Side chains at the interface of a nanobody and a UPF0235 protein

The starting design is a nanobody (VHH) that lays its CDR3 loop along a strand of its target, the UPF0235 protein AUH19_09720 from Verrucomicrobiota. All structures and binding effects here are computed, and none has been tested by experiment.

Target: MICRMAILRVHIVPNAKTDSVVGEHGGAVKIKLRAQTVEGQANAALVRFLAEQMKLPRHAIVLQRGHKSRDKLIRVDGLSQEDVRPRLLEN

Starting nanobody: QVQLVETGGGLVQPGGSLRLSCTASGFTSNLFFDNWVRQAPGKGLEWLSSISVEDGEALYADSVKGRFTISRDNAKNTLYLQMNSLQPDDTAVYFCAKTVQRGIVVIFAYWGQGTQVTVSS

Computed backbone of the complex, before any changes:
Amino acid sequence: MICRMAILRVHIVPNAKTDSVVGEHGGAVKIKLRAQTVEGQANAALVRFLAEQMKLPRHAIVLQRGHKSRDKLIRVDGLSQEDVRPRLLEN
Amino acid sequence: QVQLVETGGGLVQPGGSLRLSCTASGFTSNLFFDNWVRQAPGKGLEWLSSISVEDGEALYADSVKGRFTISRDNAKNTLYLQMNSLQPDDTAVYFCAKTVQRGIVVIFAYWGQGTQVTVSS
């Protein structure tokens, strides 16, 4: 059965020079963000970055866990789990 | 070995209520969320609600927010969906689903058989 919703593990690295996907690390996708913190600013920046990378509207990217943590769970509406990897790691 | 079984579906009039149950057995895997998903006739799967296994935080799709309530009874290993103010477009097969970690994504690895909910006069 295929549900067009995916949950993605993310590890953020704040205070980077650019916003970018670095690769996989510890079962999460590692993302550098220019944002200075691991909450407020970083959460907004992550949502914008992921929406742009996956070509989805911002409201399709929902932070489910890790609002104050480098380790975050993201719900992605409108994509299946098999679509997430190519959009983040293989393009 | 692992099994999810939904019960509580049926026929209800518009404006009515139903409570769905999903009893889980045989699970030993790392589980992040318990979920309700539905499939209306001729349509794809629609995610409705999730509840976090770790902290009990609940999330809802906009289409059901305020009308549906997800909850768990950990002692009975049972997931619930209380559905109020039901309308004809809530007619669907309702599935519970559990997630596991697979690499960078958390997948819907386990599904129940589904229970039919029909909202009609």
């Amino acid at each position: 059965m295929i549900c067009r919703m995916a949950i993605l593990r993310v590890h953020i690295v704040p205070n980077a020079k650019t916003d970018s996907v670095v690769g996989e690390h510890g079962g999460a996708v590692k993302i550098k963000l220019r944002a200075q913190t691991v909450e407020g600013q970083a959460n907004a920046a992550l949502v914008r970055f992921l929406a742009e990378q996956m070509k989805l509207p911002r409201h399709a990217i929902v932070l489910q866990r890790g609002h104050k943590s480098r380790d975050k769970l993201i719900r992605v509406d409108g994509l299946s789990q098999e679509d997430v990897r190519p959009r983040l790691l293989e393009n | 070995q692992v099994q999810l079984v939904e019960t509580g579906g049926g026929l209800v009039q518009p404006g009515g209520s139903l409570r769905l149950s999903c009893t889980a057995s045989g699970f030993t895997s790392n589980l992040f969320f318990d979920n309700w998903v539905r499939q209306a006739p001729g349509k794809g799967l629609e995610w409705l609600s999730s509840i976090s296994v770790e902290d009990g935080e609940a999330l809802y799709a906009d289409s059901v927010k305020g009308r549906f309530t997800i909850s768990r009874d950990n002692a009975k290993n049972t997931l619930y969906l209380q559905m109020n103010s039901l309308q004809p477009d809530d007619t669907a097969v309702y599935f519970c689903a559990k997630t596991v970690q697979r690499g960078i994504v958390v997948i819907f690895a386990y599904w129940g058989q589904g229970t039919q909910v029909t909202v009609s006069s």

Numbering runs sequentially along each chain, without an antibody scheme. In CDR3, I104 and V106 form backbone hydrogen bonds with target R9 and I7. The nanobody's framework covers the target's N-terminus, while CDR1 and CDR2 lie near target L73 and R65. Each candidate makes one substitution in the parent, the best nanobody so far, and is compared with it.

The first candidate carries D55Y in CDR2, where the aspartate only grazes target R65. It is predicted to bind about as well as the parent, which is kept. The tyrosine rests against R65, but the added contact brings no evident benefit.

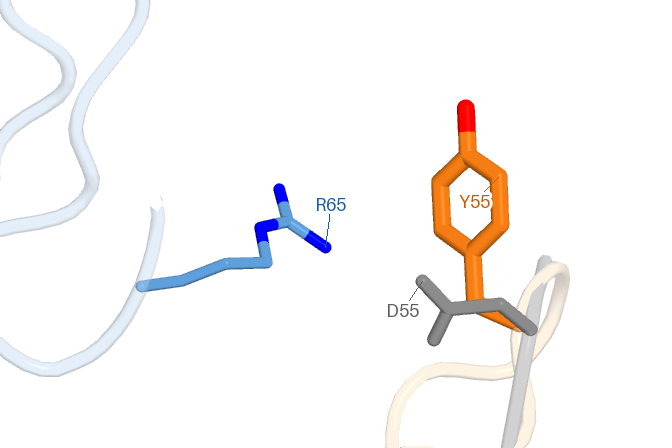
D55Y near target R65, with the old binder laid onto the new pose, the old side chain gray, the new one orange and the target residue blue. Throughout, dashed lines are the polar contacts of just the one model drawn; the text goes by what most predictions agree on, which may be fewer bonds.

F108Q replaces a CDR3 ring that lies against target C3 and M5. This candidate is predicted to bind far worse and is dropped. It has no reliable pose from which to read contacts, but a polar amide is probably a poor partner for these nonpolar residues.

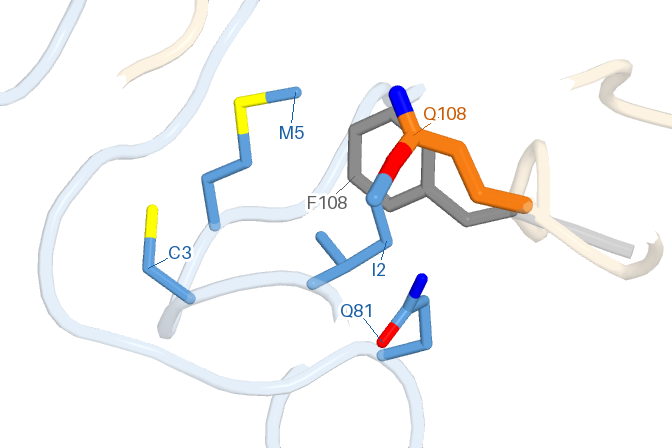
F108Q with target I2, C3, M5 and Q81.

In CDR2, E54Y replaces a glutamate that forms a salt bridge with target R65. Predicted binding is about the same, and the parent stays. The tyrosine finds no lasting contact, suggesting that this particular salt bridge is dispensable.

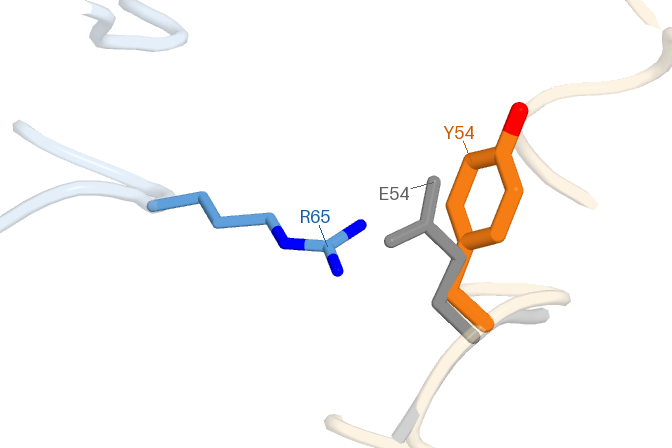
E54Y with target R65.

F33D changes a CDR1 residue that rests on target I7 and L73. The candidate is predicted to bind better and becomes the parent. D33 forms a salt bridge with target R65, and binder V106 gains contact with target R9. Pairing with the positive arginine seems to be worth more here than the ring's hydrophobic packing.

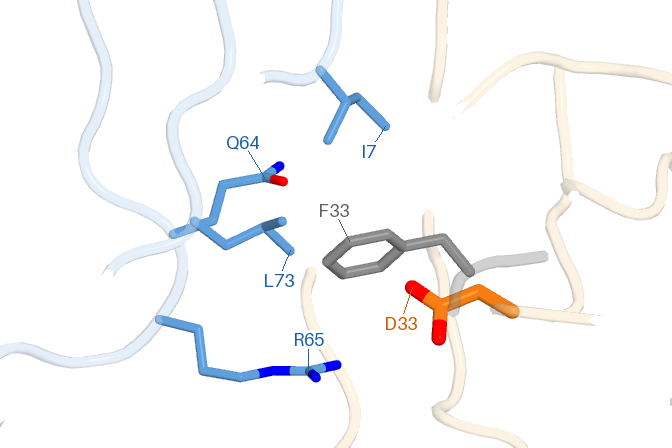
F33D with target I7, Q64, R65 and L73.

Next comes F108N, at a ring that touches target M5 in this parent. Predicted binding is far worse, so F108 stays. As with glutamine, the complex cannot be placed with confidence, and the loss of a large hydrophobic surface is the likely cause.

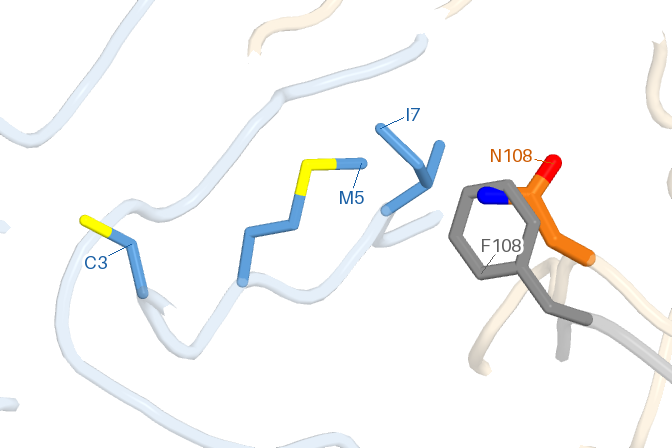
F108N with target C3, M5 and I7.

V105F enlarges a CDR3 side chain that contacts V84 on a target helix. The result is predicted to bind far better, and the substitution is carried forward. F105 reaches target A6 and L8 on the strand as well as Q81, V84 and R85 on the helix. Filling the space between them probably outweighs the packing lost elsewhere by binder W47, I104 and V106.

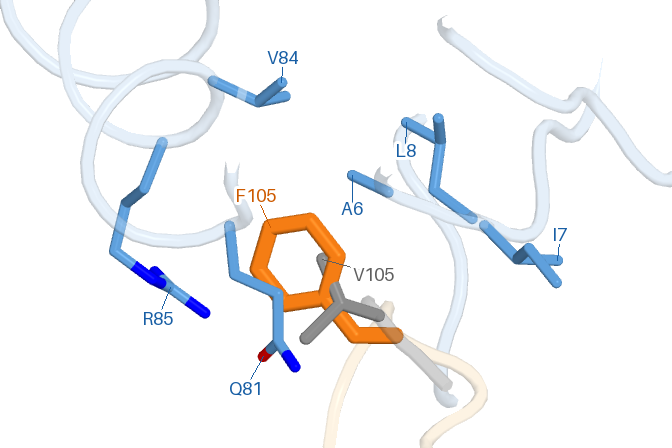
V105F with target A6, I7, L8, Q81, V84 and R85.

In CDR1, F32S replaces a ring that leans on target L73. This candidate is predicted to bind worse and is set aside. Serine makes no persistent contact, although binder E57 gains a backbone hydrogen bond with target R65. A small polar side chain may offer too little nonpolar surface beside L73.

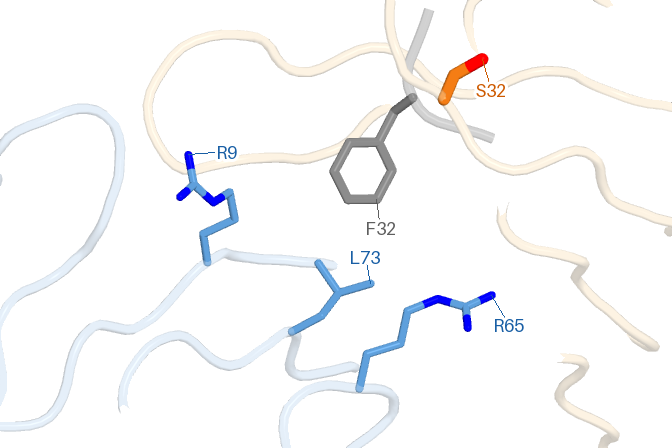
F32S with target R9, R65 and L73.

T28V alters a CDR1 residue with no stable hold on the target. Predicted binding hardly moves, and the parent is retained. Valine makes no lasting contact either, as expected of a position outside the interface.

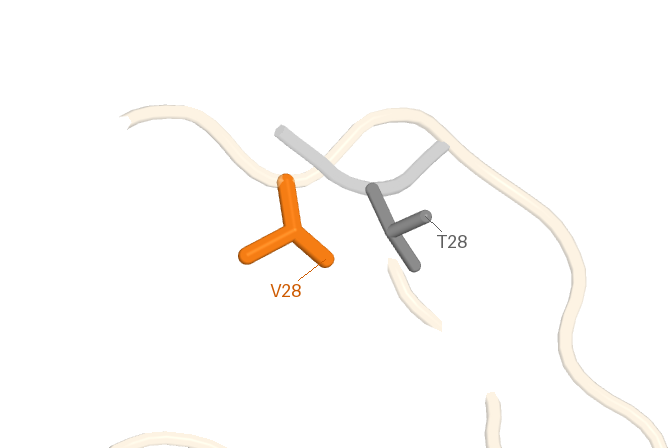
T28V, with no target residue near enough to be drawn.

V106I lengthens the CDR3 residue that both packs against target I7 and pairs with its backbone. The candidate is predicted to bind about equally well, so valine stays. Isoleucine keeps those interactions and reaches target R9, while binder Q101 loses its packing there. The backbone bond, which either residue can supply, may be what matters most.

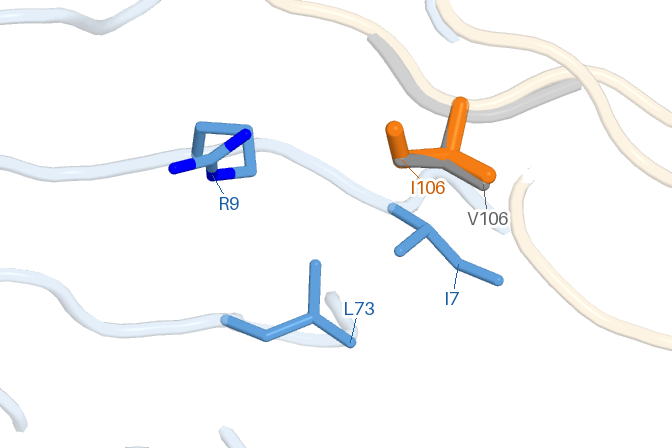
V106I with target I7, R9 and L73.

D33Y exchanges the aspartate paired with target R65 for tyrosine. It is predicted to bind far worse, and D33 is kept. The ring settles on target L73, which binder F32 no longer contacts. Binder D55 now forms a salt bridge with R65, but a charge supplied from there apparently cannot replace the one at position 33.

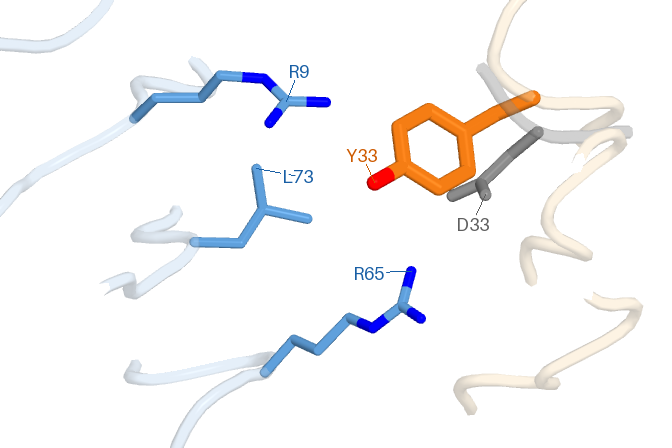
D33Y with target R9, R65 and L73.

F105D puts a carboxylate in place of the ring spanning the target's strand and helix. The candidate is predicted to bind worse and is not adopted. D105 forms a hydrogen bond with target Q81 and a salt bridge with R85, but leaves A6, L8 and V84. These polar bonds probably fail to repay the lost hydrophobic burial.

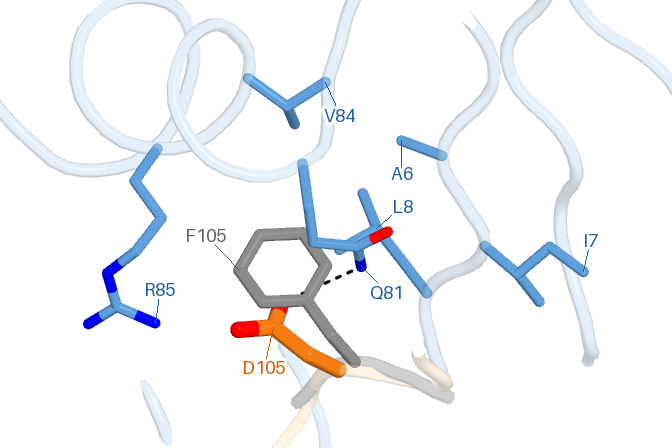
F105D with target A6, I7, L8, Q81, V84 and R85.

S52Y enlarges a CDR2 residue that just brushes target R65. Predicted binding is worse, leaving the parent unchanged. The tyrosine lies against R65 while binder E57 loses its packing there, so the ring may crowd the arginine's existing partners.

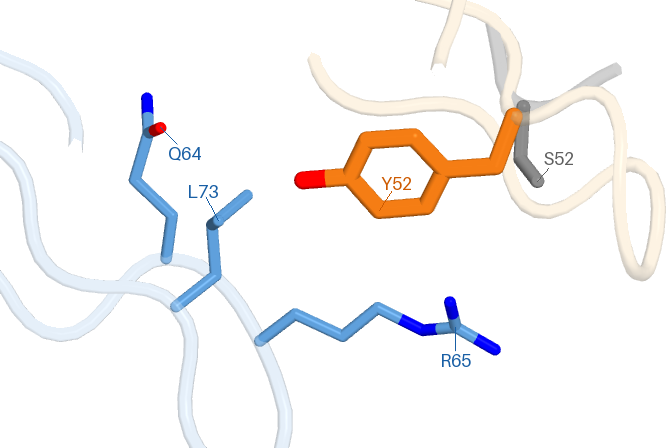
S52Y with target Q64, R65 and L73.

F32V returns to the CDR1 ring that rests on target L73. This candidate is predicted to bind better and takes over as parent. V32 only skims target R9 and L73, but binder V106 now reaches L73, and binder E57 trades packing on target R65 for a backbone hydrogen bond. That bond also appears with serine, so it cannot alone explain the gain. Valine may keep the site nonpolar while making room for V106.

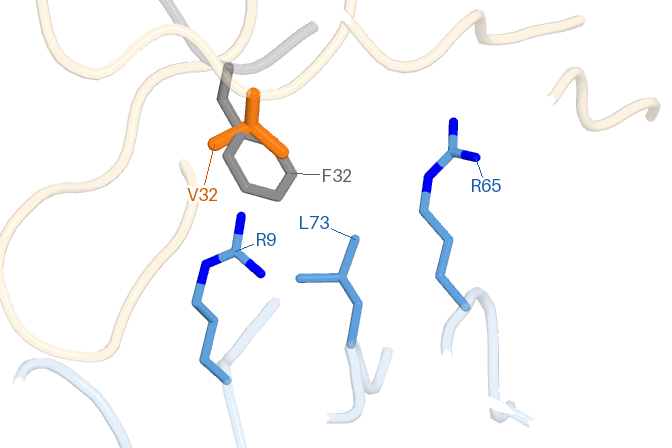
F32V with target R9, R65 and L73.

F105L replaces the ring touching target A6, L8, Q81, V84 and R85. The two designs are predicted to bind similarly, and F105 stays. Leucine contacts only Q81 and V84, so the contacts do not explain the tie. Hydrophobic bulk beyond that of valine may be enough.

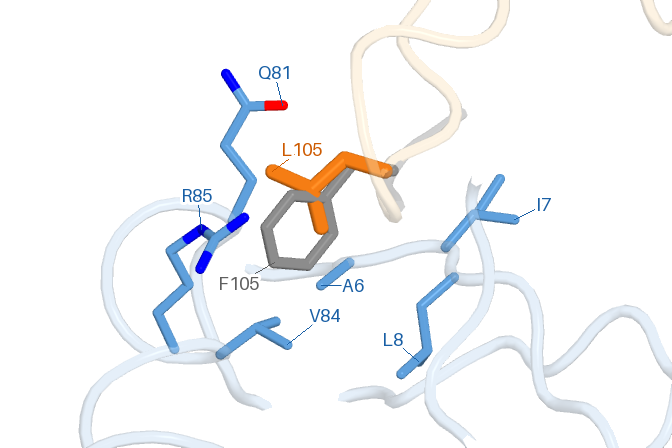
F105L with target A6, I7, L8, Q81, V84 and R85.

F108Y adds a hydroxyl to the ring that now sits against target I2 and M5. Predicted binding is essentially unchanged, and so the parent remains. Tyrosine keeps the same partners, which suggests that the ring is what glutamine and asparagine lack.

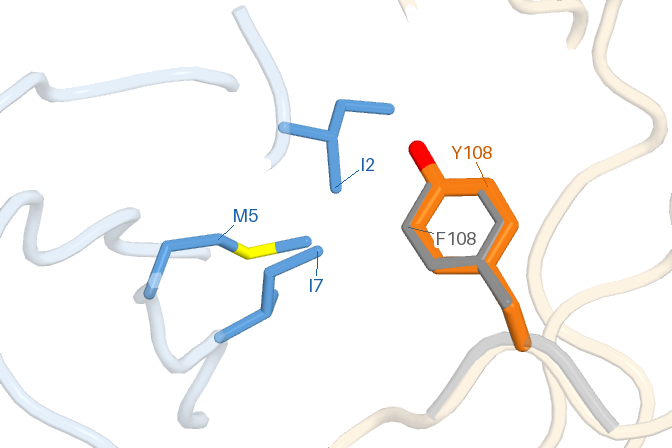
F108Y with target I2, M5 and I7.

D33W swaps the aspartate bridging to target R65 for tryptophan. The candidate is predicted to bind far worse and is discarded. W33 lies against target R65 and L73, but its position has no salt bridge, and binder E57 loses its backbone bond with R65. Once more, aromatic packing seems a poor substitute for charge here.

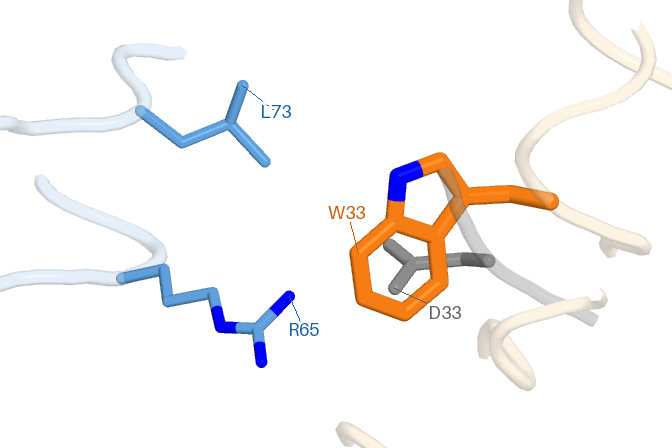
D33W with target R65 and L73.

In CDR3, Q101E changes a glutamine that hydrogen-bonds to target R9 and the backbone of target G27. It is predicted to bind about as well as the parent, which is kept. Glutamate forms a salt bridge with R9 but gives up the G27 bond, and these effects may cancel.

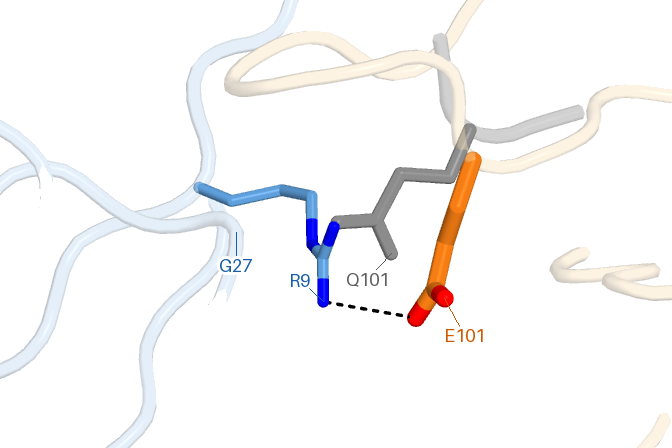
Q101E with target R9 and G27.

The best design overall carries F32V, F33D and V105F. It is predicted to bind far better than the starting nanobody, and its interface is modeled with confidence.

Best nanobody: QVQLVETGGGLVQPGGSLRLSCTASGFTSNLVDDNWVRQAPGKGLEWLSSISVEDGEALYADSVKGRFTISRDNAKNTLYLQMNSLQPDDTAVYFCAKTVQRGIFVIFAYWGQGTQVTVSS

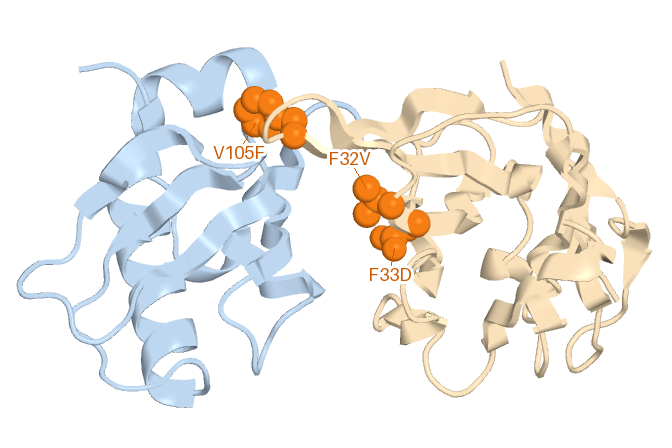
The whole final complex, with the target pale blue, the nanobody pale orange and the side chains that differ from the start as orange spheres.

Against this target, the predictions favor a binder whose CDR3 pairs its backbone with target I7 and R9 through positions 106 and 104, with hydrophobic anchors alongside. Binder position 105 does best with a large nonpolar side chain, phenylalanine or leucine, against the helix at target Q81 and V84. Position 108 calls for an aromatic ring, phenylalanine or tyrosine, beside target I2 and M5. In CDR1, the favored choices are aspartate at 33, to pair with target R65, and a compact nonpolar valine at 32.

The predictions argue against aromatic residues at binder position 33, amides at 108, aspartate at 105, serine at 32 and tyrosine at 52. The substitutions tried at 28, 54, 55, 101 and 106 make little predicted difference, even where they add a contact.